# Reading a minibinder interface on a Pseudomonas RidA protein

A proline in a loop of the target, a RidA family protein from Pseudomonas, is the landmark of this site. The first two helices of a 93-residue minibinder meet around its ring and extend to neighbouring loops that carry aspartates. All the structures and binding effects described here come from computation, not experiment.

Target sequence: MMTDRITRCDGPFRHIIQDGVEVDGWIYLSGQLSVDQDAQLVGGDDLAQQFQGAYRNVEATLRSFAADMGHVVEETLFVTDIRAFLARSDELFALRTQAYGGEPRVAQTLVQVVALGVPGAMVEIKCVARR

Starting binder sequence: SSSSLEDEVEEGIVAVFIIVFKAQLRFLKEKVAKRDPEDPEKIRRKFKQKLKLLKEALRENPNISSSSRRELEDIYEEVEELLREFNRQQRRQ

The proline is the target's Pro119. Each variant is built on the best design so far and compared with it.

## Helix 2 beside the target's Gln40

K50I is predicted to strengthen binding. The binder's Lys50 donates a hydrogen bond to the target's Gln40, whereas Ile50 only grazes that residue. The binder's Gln49 picks up a hydrogen bond to Gln40 instead, while its Gln24 loses a backbone hydrogen bond there and its Phe27 loses contact with the target's Ala39. Gln40 thus keeps a polar partner, which may make the flexible lysine dispensable. Ile50 is carried forward.

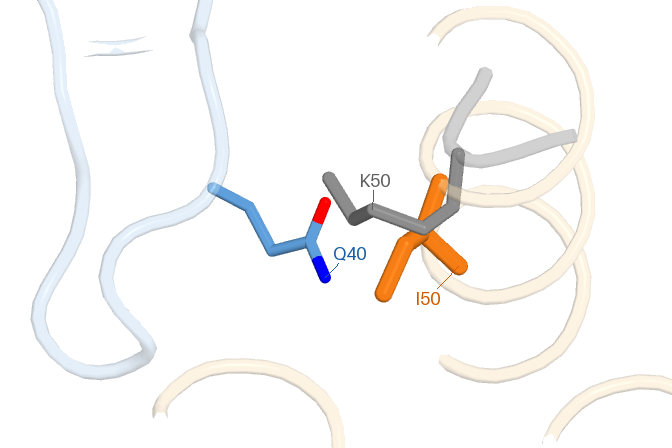
K50I beside the target's Gln40, with the old side chain in gray, the new one in orange and target residues in blue. In every panel, a dashed line is a polar contact in that particular model; some don't hold up in repeat predictions, and the text doesn't count them.

## Helix 1 against the proline loop

The F17I variant is expected to be a much weaker binder. The binder's Phe17 lies against the target's Val118 and Pro119, and with isoleucine no reliable bound arrangement emerges. A branched side chain probably cannot reproduce the ring's flat face.

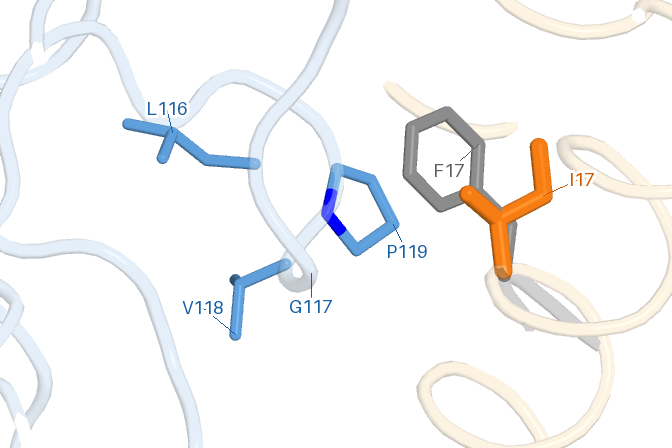
F17I laid onto the earlier design's pose, near the target's Leu116, Gly117, Val118 and Pro119.

For F17S, the predicted effect is strongly negative. Serine is too short to cover the surface that phenylalanine occupies, a plausible reason why the binder's placement becomes uncertain.

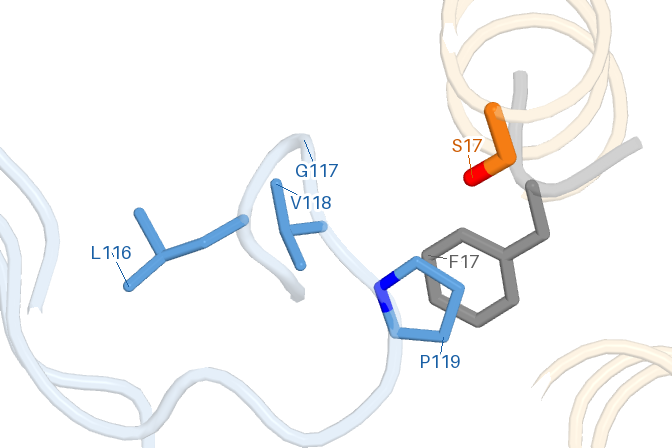
F17S with the target's loop from Leu116 to Pro119.

One turn along the helix, V20L is predicted to be very damaging. The binder's Val20 nestles among the target's Phe13, Val118 and Pro119, and the leucine variant has no trustworthy docked position. The space may be too tight for an extra carbon and a different branching pattern.

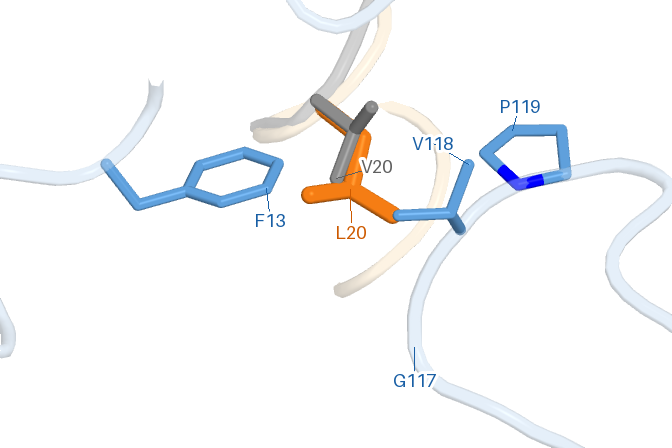
V20L laid onto the earlier design's pose, among the target's Phe13, Gly117, Val118 and Pro119.

F17L is predicted to weaken binding sharply. The phenylalanine's contacts with Val118 and Pro119 give way to an uncertain complex. Leucine is also large and nonpolar, so hydrophobicity alone seems insufficient here.

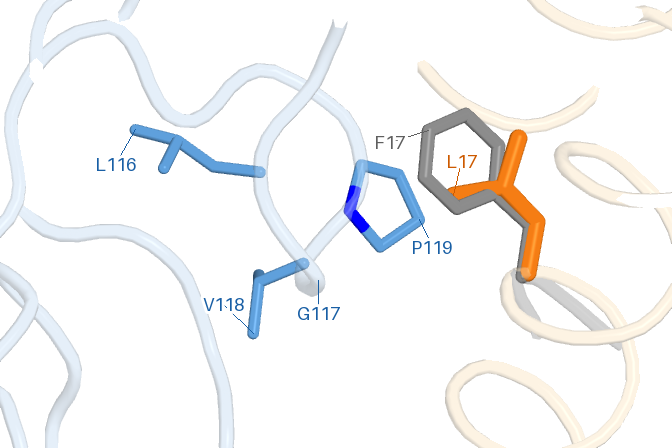
F17L laid onto the earlier design's pose, facing the target's Leu116 to Pro119.

## Helix 2 between Pro119 and Asp45

L53R is predicted to be advantageous. The binder's Leu53 touches only Pro119. Arginine keeps that contact, adds the target's Gly120 and forms a salt bridge with its Asp45. Its long stem and charged tip appear to suit a spot where nonpolar surface borders an acid.

Elsewhere on the binder, Lys52 pairs with Asp45 and Phe17 gains contact with the target's Gly117, although Glu56 now sits near the like charge of Asp45. Arg53 joins Ile50 in the best design so far.

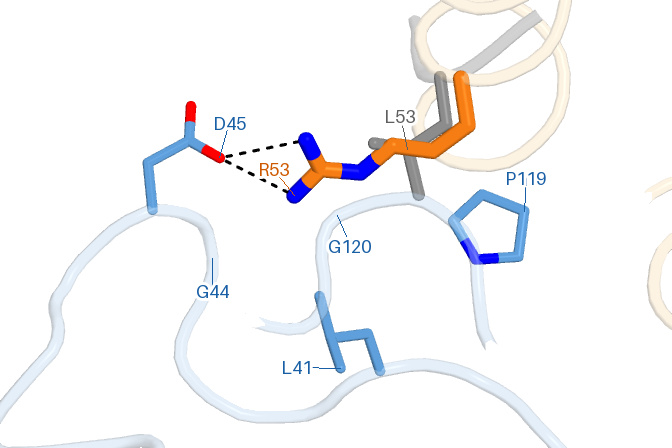
L53R with the target's Leu41, Gly44, Asp45, Pro119 and Gly120.

## Helix 1 from Gly117 to Asp38

With F17M, the design is expected to be a far weaker binder. Phenylalanine now spans the target's Gly117, Val118 and Pro119, but methionine reaches only Pro119. A slender, flexible chain seems a poor substitute for a broad ring.

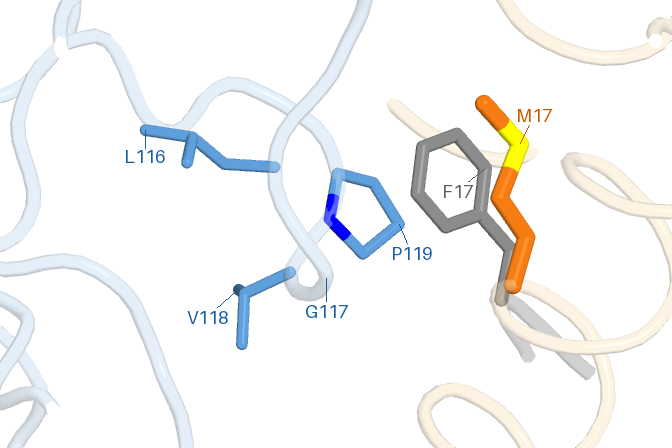
F17M beside the target's Leu116, Gly117, Val118 and Pro119.

The predicted effect of V16W is negative. Like the valine, tryptophan touches the target's Gly117, and it adds a hydrogen bond to that backbone and contact with the target's Ile16. The binder's Lys46 also gains a backbone hydrogen bond to Gln40. However, the binder's Phe17 loses Gly117 and its Val20 loses Val118, suggesting that the bulky indole gains its contacts at the expense of its neighbours' fit.

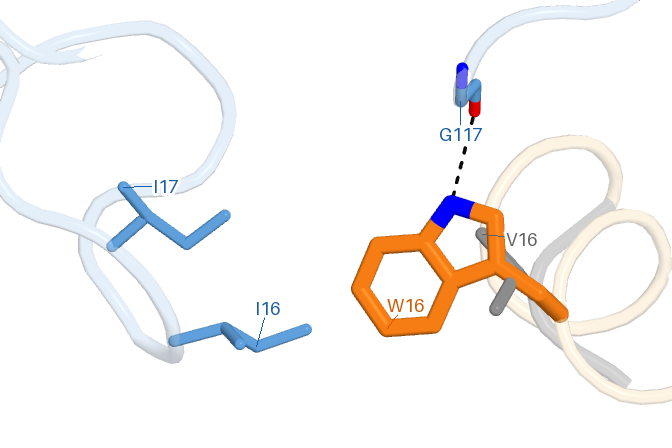
V16W near the target's Ile16, Ile17 and Gly117.

F27E is predicted to weaken binding greatly. The binder's Phe27 rests on the target's Pro12, Asp38 and Ala39. Glutamate retains only Asp38, bringing one negative charge up against another. Lost packing and repulsion probably both contribute.

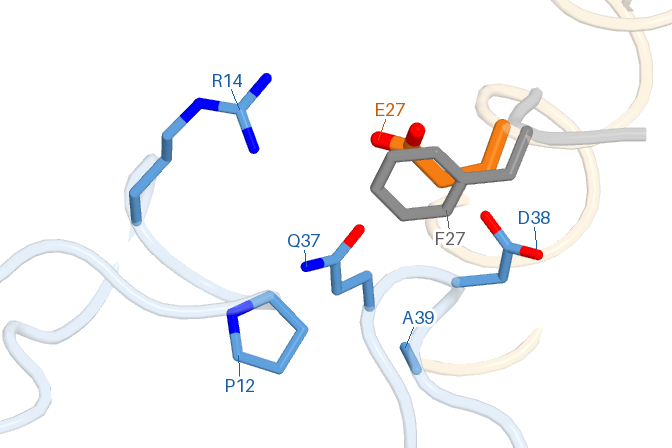
F27E with the target's Pro12, Arg14, Gln37, Asp38 and Ala39.

F17L, now in the design containing Arg53, is predicted to be severely damaging. The ring's contacts along Gly117 to Pro119 give way to an unreliable model, so the added salt bridges evidently do not compensate.

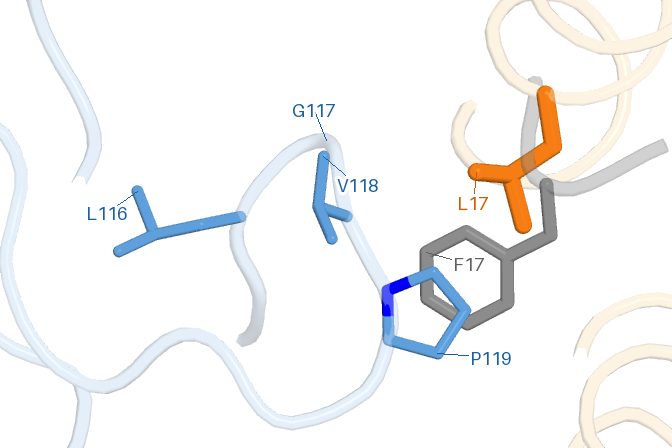
F17L facing the target's loop from Leu116 to Pro119.

The Q24T variant is expected to be a much weaker binder. The binder's Gln24 lies against the target's Ala39 and Gln40 and hydrogen bonds to the Ala39 backbone. With threonine, the complex cannot be modelled convincingly. Although polar, threonine is probably too short to reach that backbone.

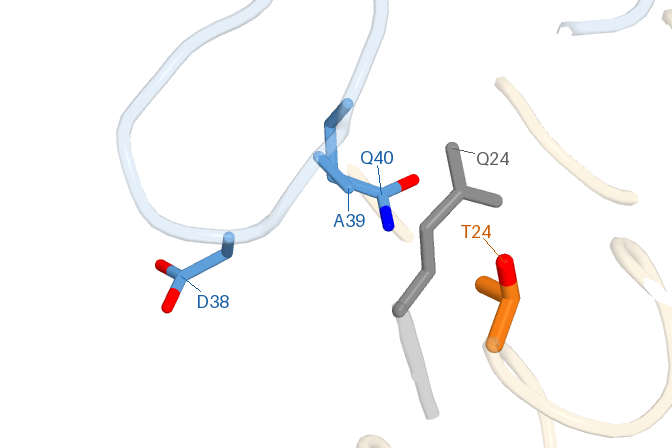
Q24T near the target's Asp38, Ala39 and Gln40.

F17S in the Arg53 background has a strongly negative predicted effect. Removing the ring from Gly117, Val118 and Pro119 again leaves the binding mode unresolved, consistent with a need to cover this loop.

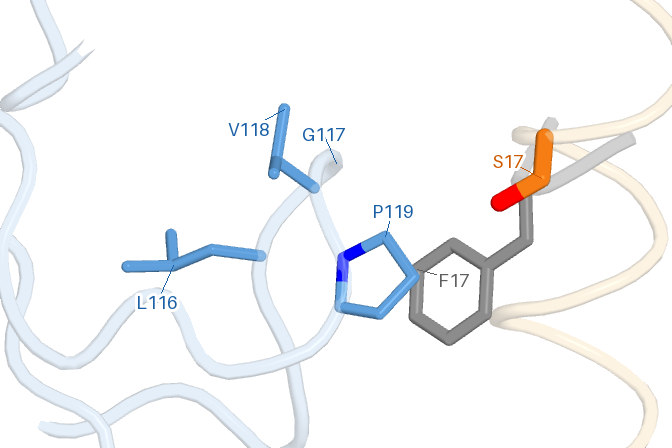
F17S beside the target's Leu116, Gly117, Val118 and Pro119.

## The proline loop and positions outside the interface

Together, F17H, E60D and I75L are predicted to strengthen binding. Histidine keeps phenylalanine's contacts with Gly117, Val118 and Pro119 and adds a hydrogen bond to the backbone of the target's Leu116. Binder positions 60, on helix 2, and 75, on helix 3, make no lasting target contact before or after. The binder's Lys46 loses its salt bridge to the target's Asp36.

Histidine offers a flat aromatic ring, which isoleucine, leucine, methionine and serine all lack, along with nitrogens that can hydrogen bond. That is a plausible explanation, but no variant separates its contribution from those of the other two replacements. All three are carried forward.

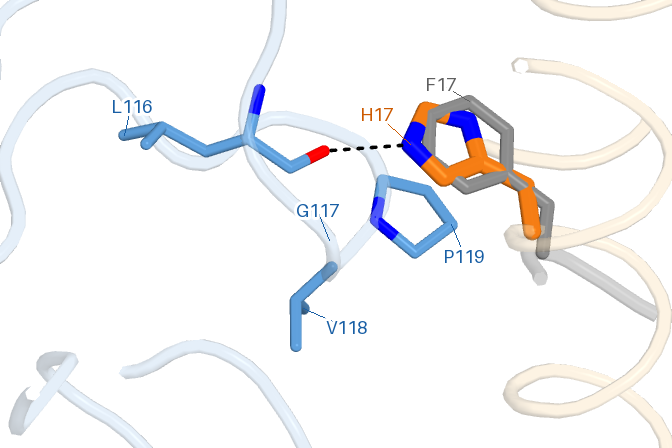
F17H with the target's Leu116, Gly117, Val118 and Pro119.

R91A is predicted to be tolerated, with little change either way. Neither side chain at this position near the end of helix 3 engages the target consistently. The salt bridge between Lys46 and Asp36 returns without evident benefit, and the best design so far keeps Arg91.

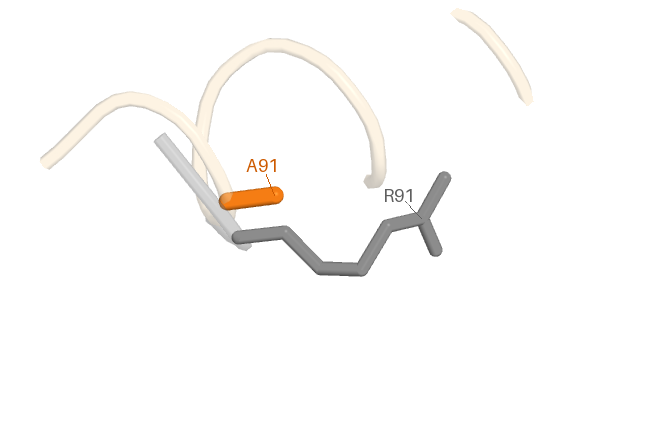
R91A, with no target residue close enough to be drawn.

## The polar edge from Asp38 to Asp45

The combination of K31M, Q49R and R53H is predicted to be highly damaging. The binder's Met31 still touches the target's Asp38 but cannot form lysine's salt bridge. Arg49 merely brushes the target's Gln40 and Leu41, where glutamine hydrogen bonds to Gln40 and to the Leu41 backbone. His53, shorter than arginine and mostly uncharged, keeps Pro119 but loses Gly120 and the salt bridge to Asp45.

The binder's Lys46 regains its pairing with Asp36, which apparently cannot offset these losses. The damage cannot be assigned to any single replacement.

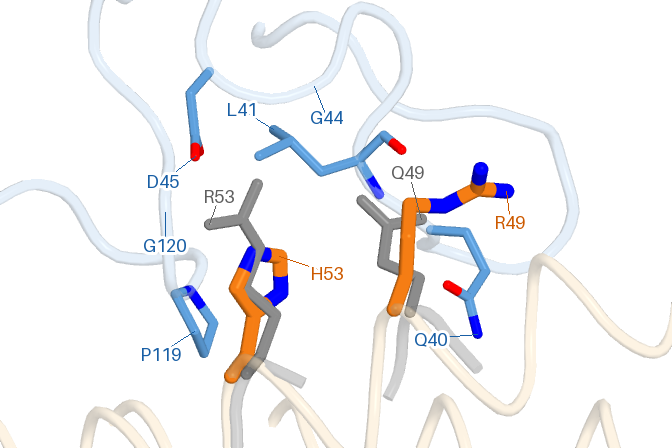
R53H and Q49R with the target's Gln40, Leu41, Gly44, Asp45, Pro119 and Gly120.

## Helix 1 at Pro119 and Ala115

For F21L, the predicted effect is about neutral. Leucine touches Pro119 as phenylalanine does, while the binder's Gln24 gains contact with Gln40 and its Lys46 pairs with Asp36. Unlike position 17, this position seems satisfied by nonpolar bulk without a ring. Phe21 stays.

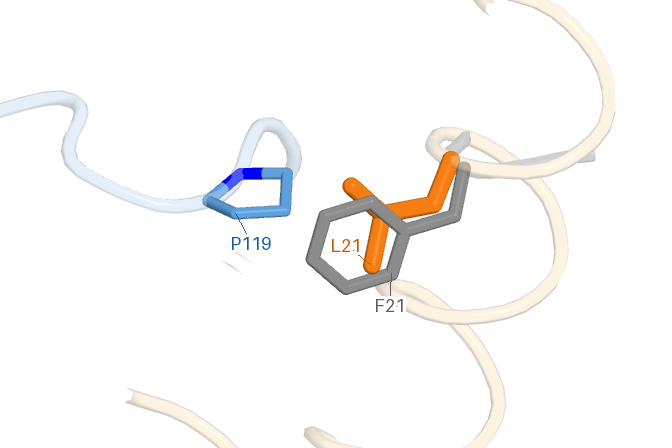
F21L next to the target's Pro119.

I13V is predicted to leave binding essentially unchanged. Either side chain touches the target's Ala115, suggesting that isoleucine's extra carbon adds little. The salt bridge from Lys46 to Asp36 appears here too, and the binder keeps Ile13.

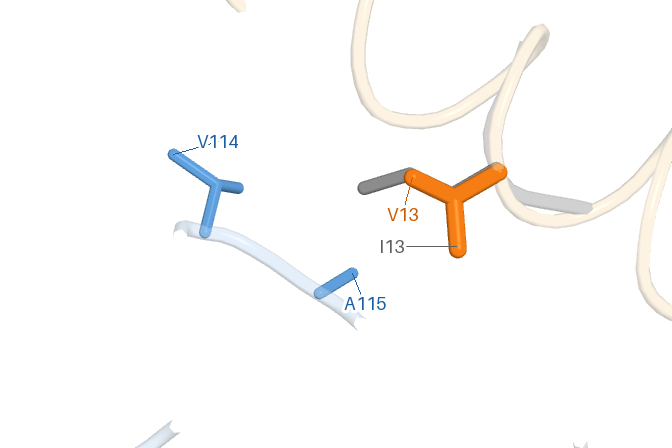
I13V near the target's Val114 and Ala115.

## What this target wants from a binder

The best design overall carries K50I, L53R, F17H, E60D and I75L. It is expected to be a much stronger binder than the starting design, and its interface is modelled with confidence.

Final binder sequence: SSSSLEDEVEEGIVAVHIIVFKAQLRFLKEKVAKRDPEDPEKIRRKFKQILKRLKEALRDNPNISSSSRRELEDLYEEVEELLREFNRQQRRQ

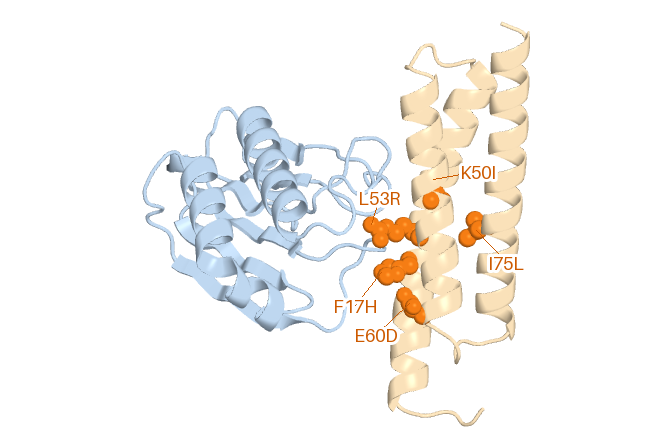
The final complex, with the target in pale blue, the binder in pale orange and the side chains that differ from the start as orange spheres.

At the proline loop, the predictions favor a flat aromatic ring at binder position 17 and a compact valine at 20. Histidine at 17 also reaches the Leu116 backbone, though its advantage over phenylalanine is seen only alongside other replacements. Positions 13 and 21 are more forgiving, accepting the somewhat smaller nonpolar side chains tried.

Along the acidic loops, they favor glutamine at binder position 24 to reach the Ala39 backbone, phenylalanine at 27, isoleucine over lysine at 50, and arginine at 53 to link Pro119 with Asp45. Lys31 and Gln49 look worth keeping for their salt bridge and hydrogen bonds, although they are tested only as part of a group.

The changes to avoid, according to these predictions, are losing the ring at 17, adding bulk at 16 or 20, shortening the side chain at 24, and placing an acid at 27 against the target's Asp38.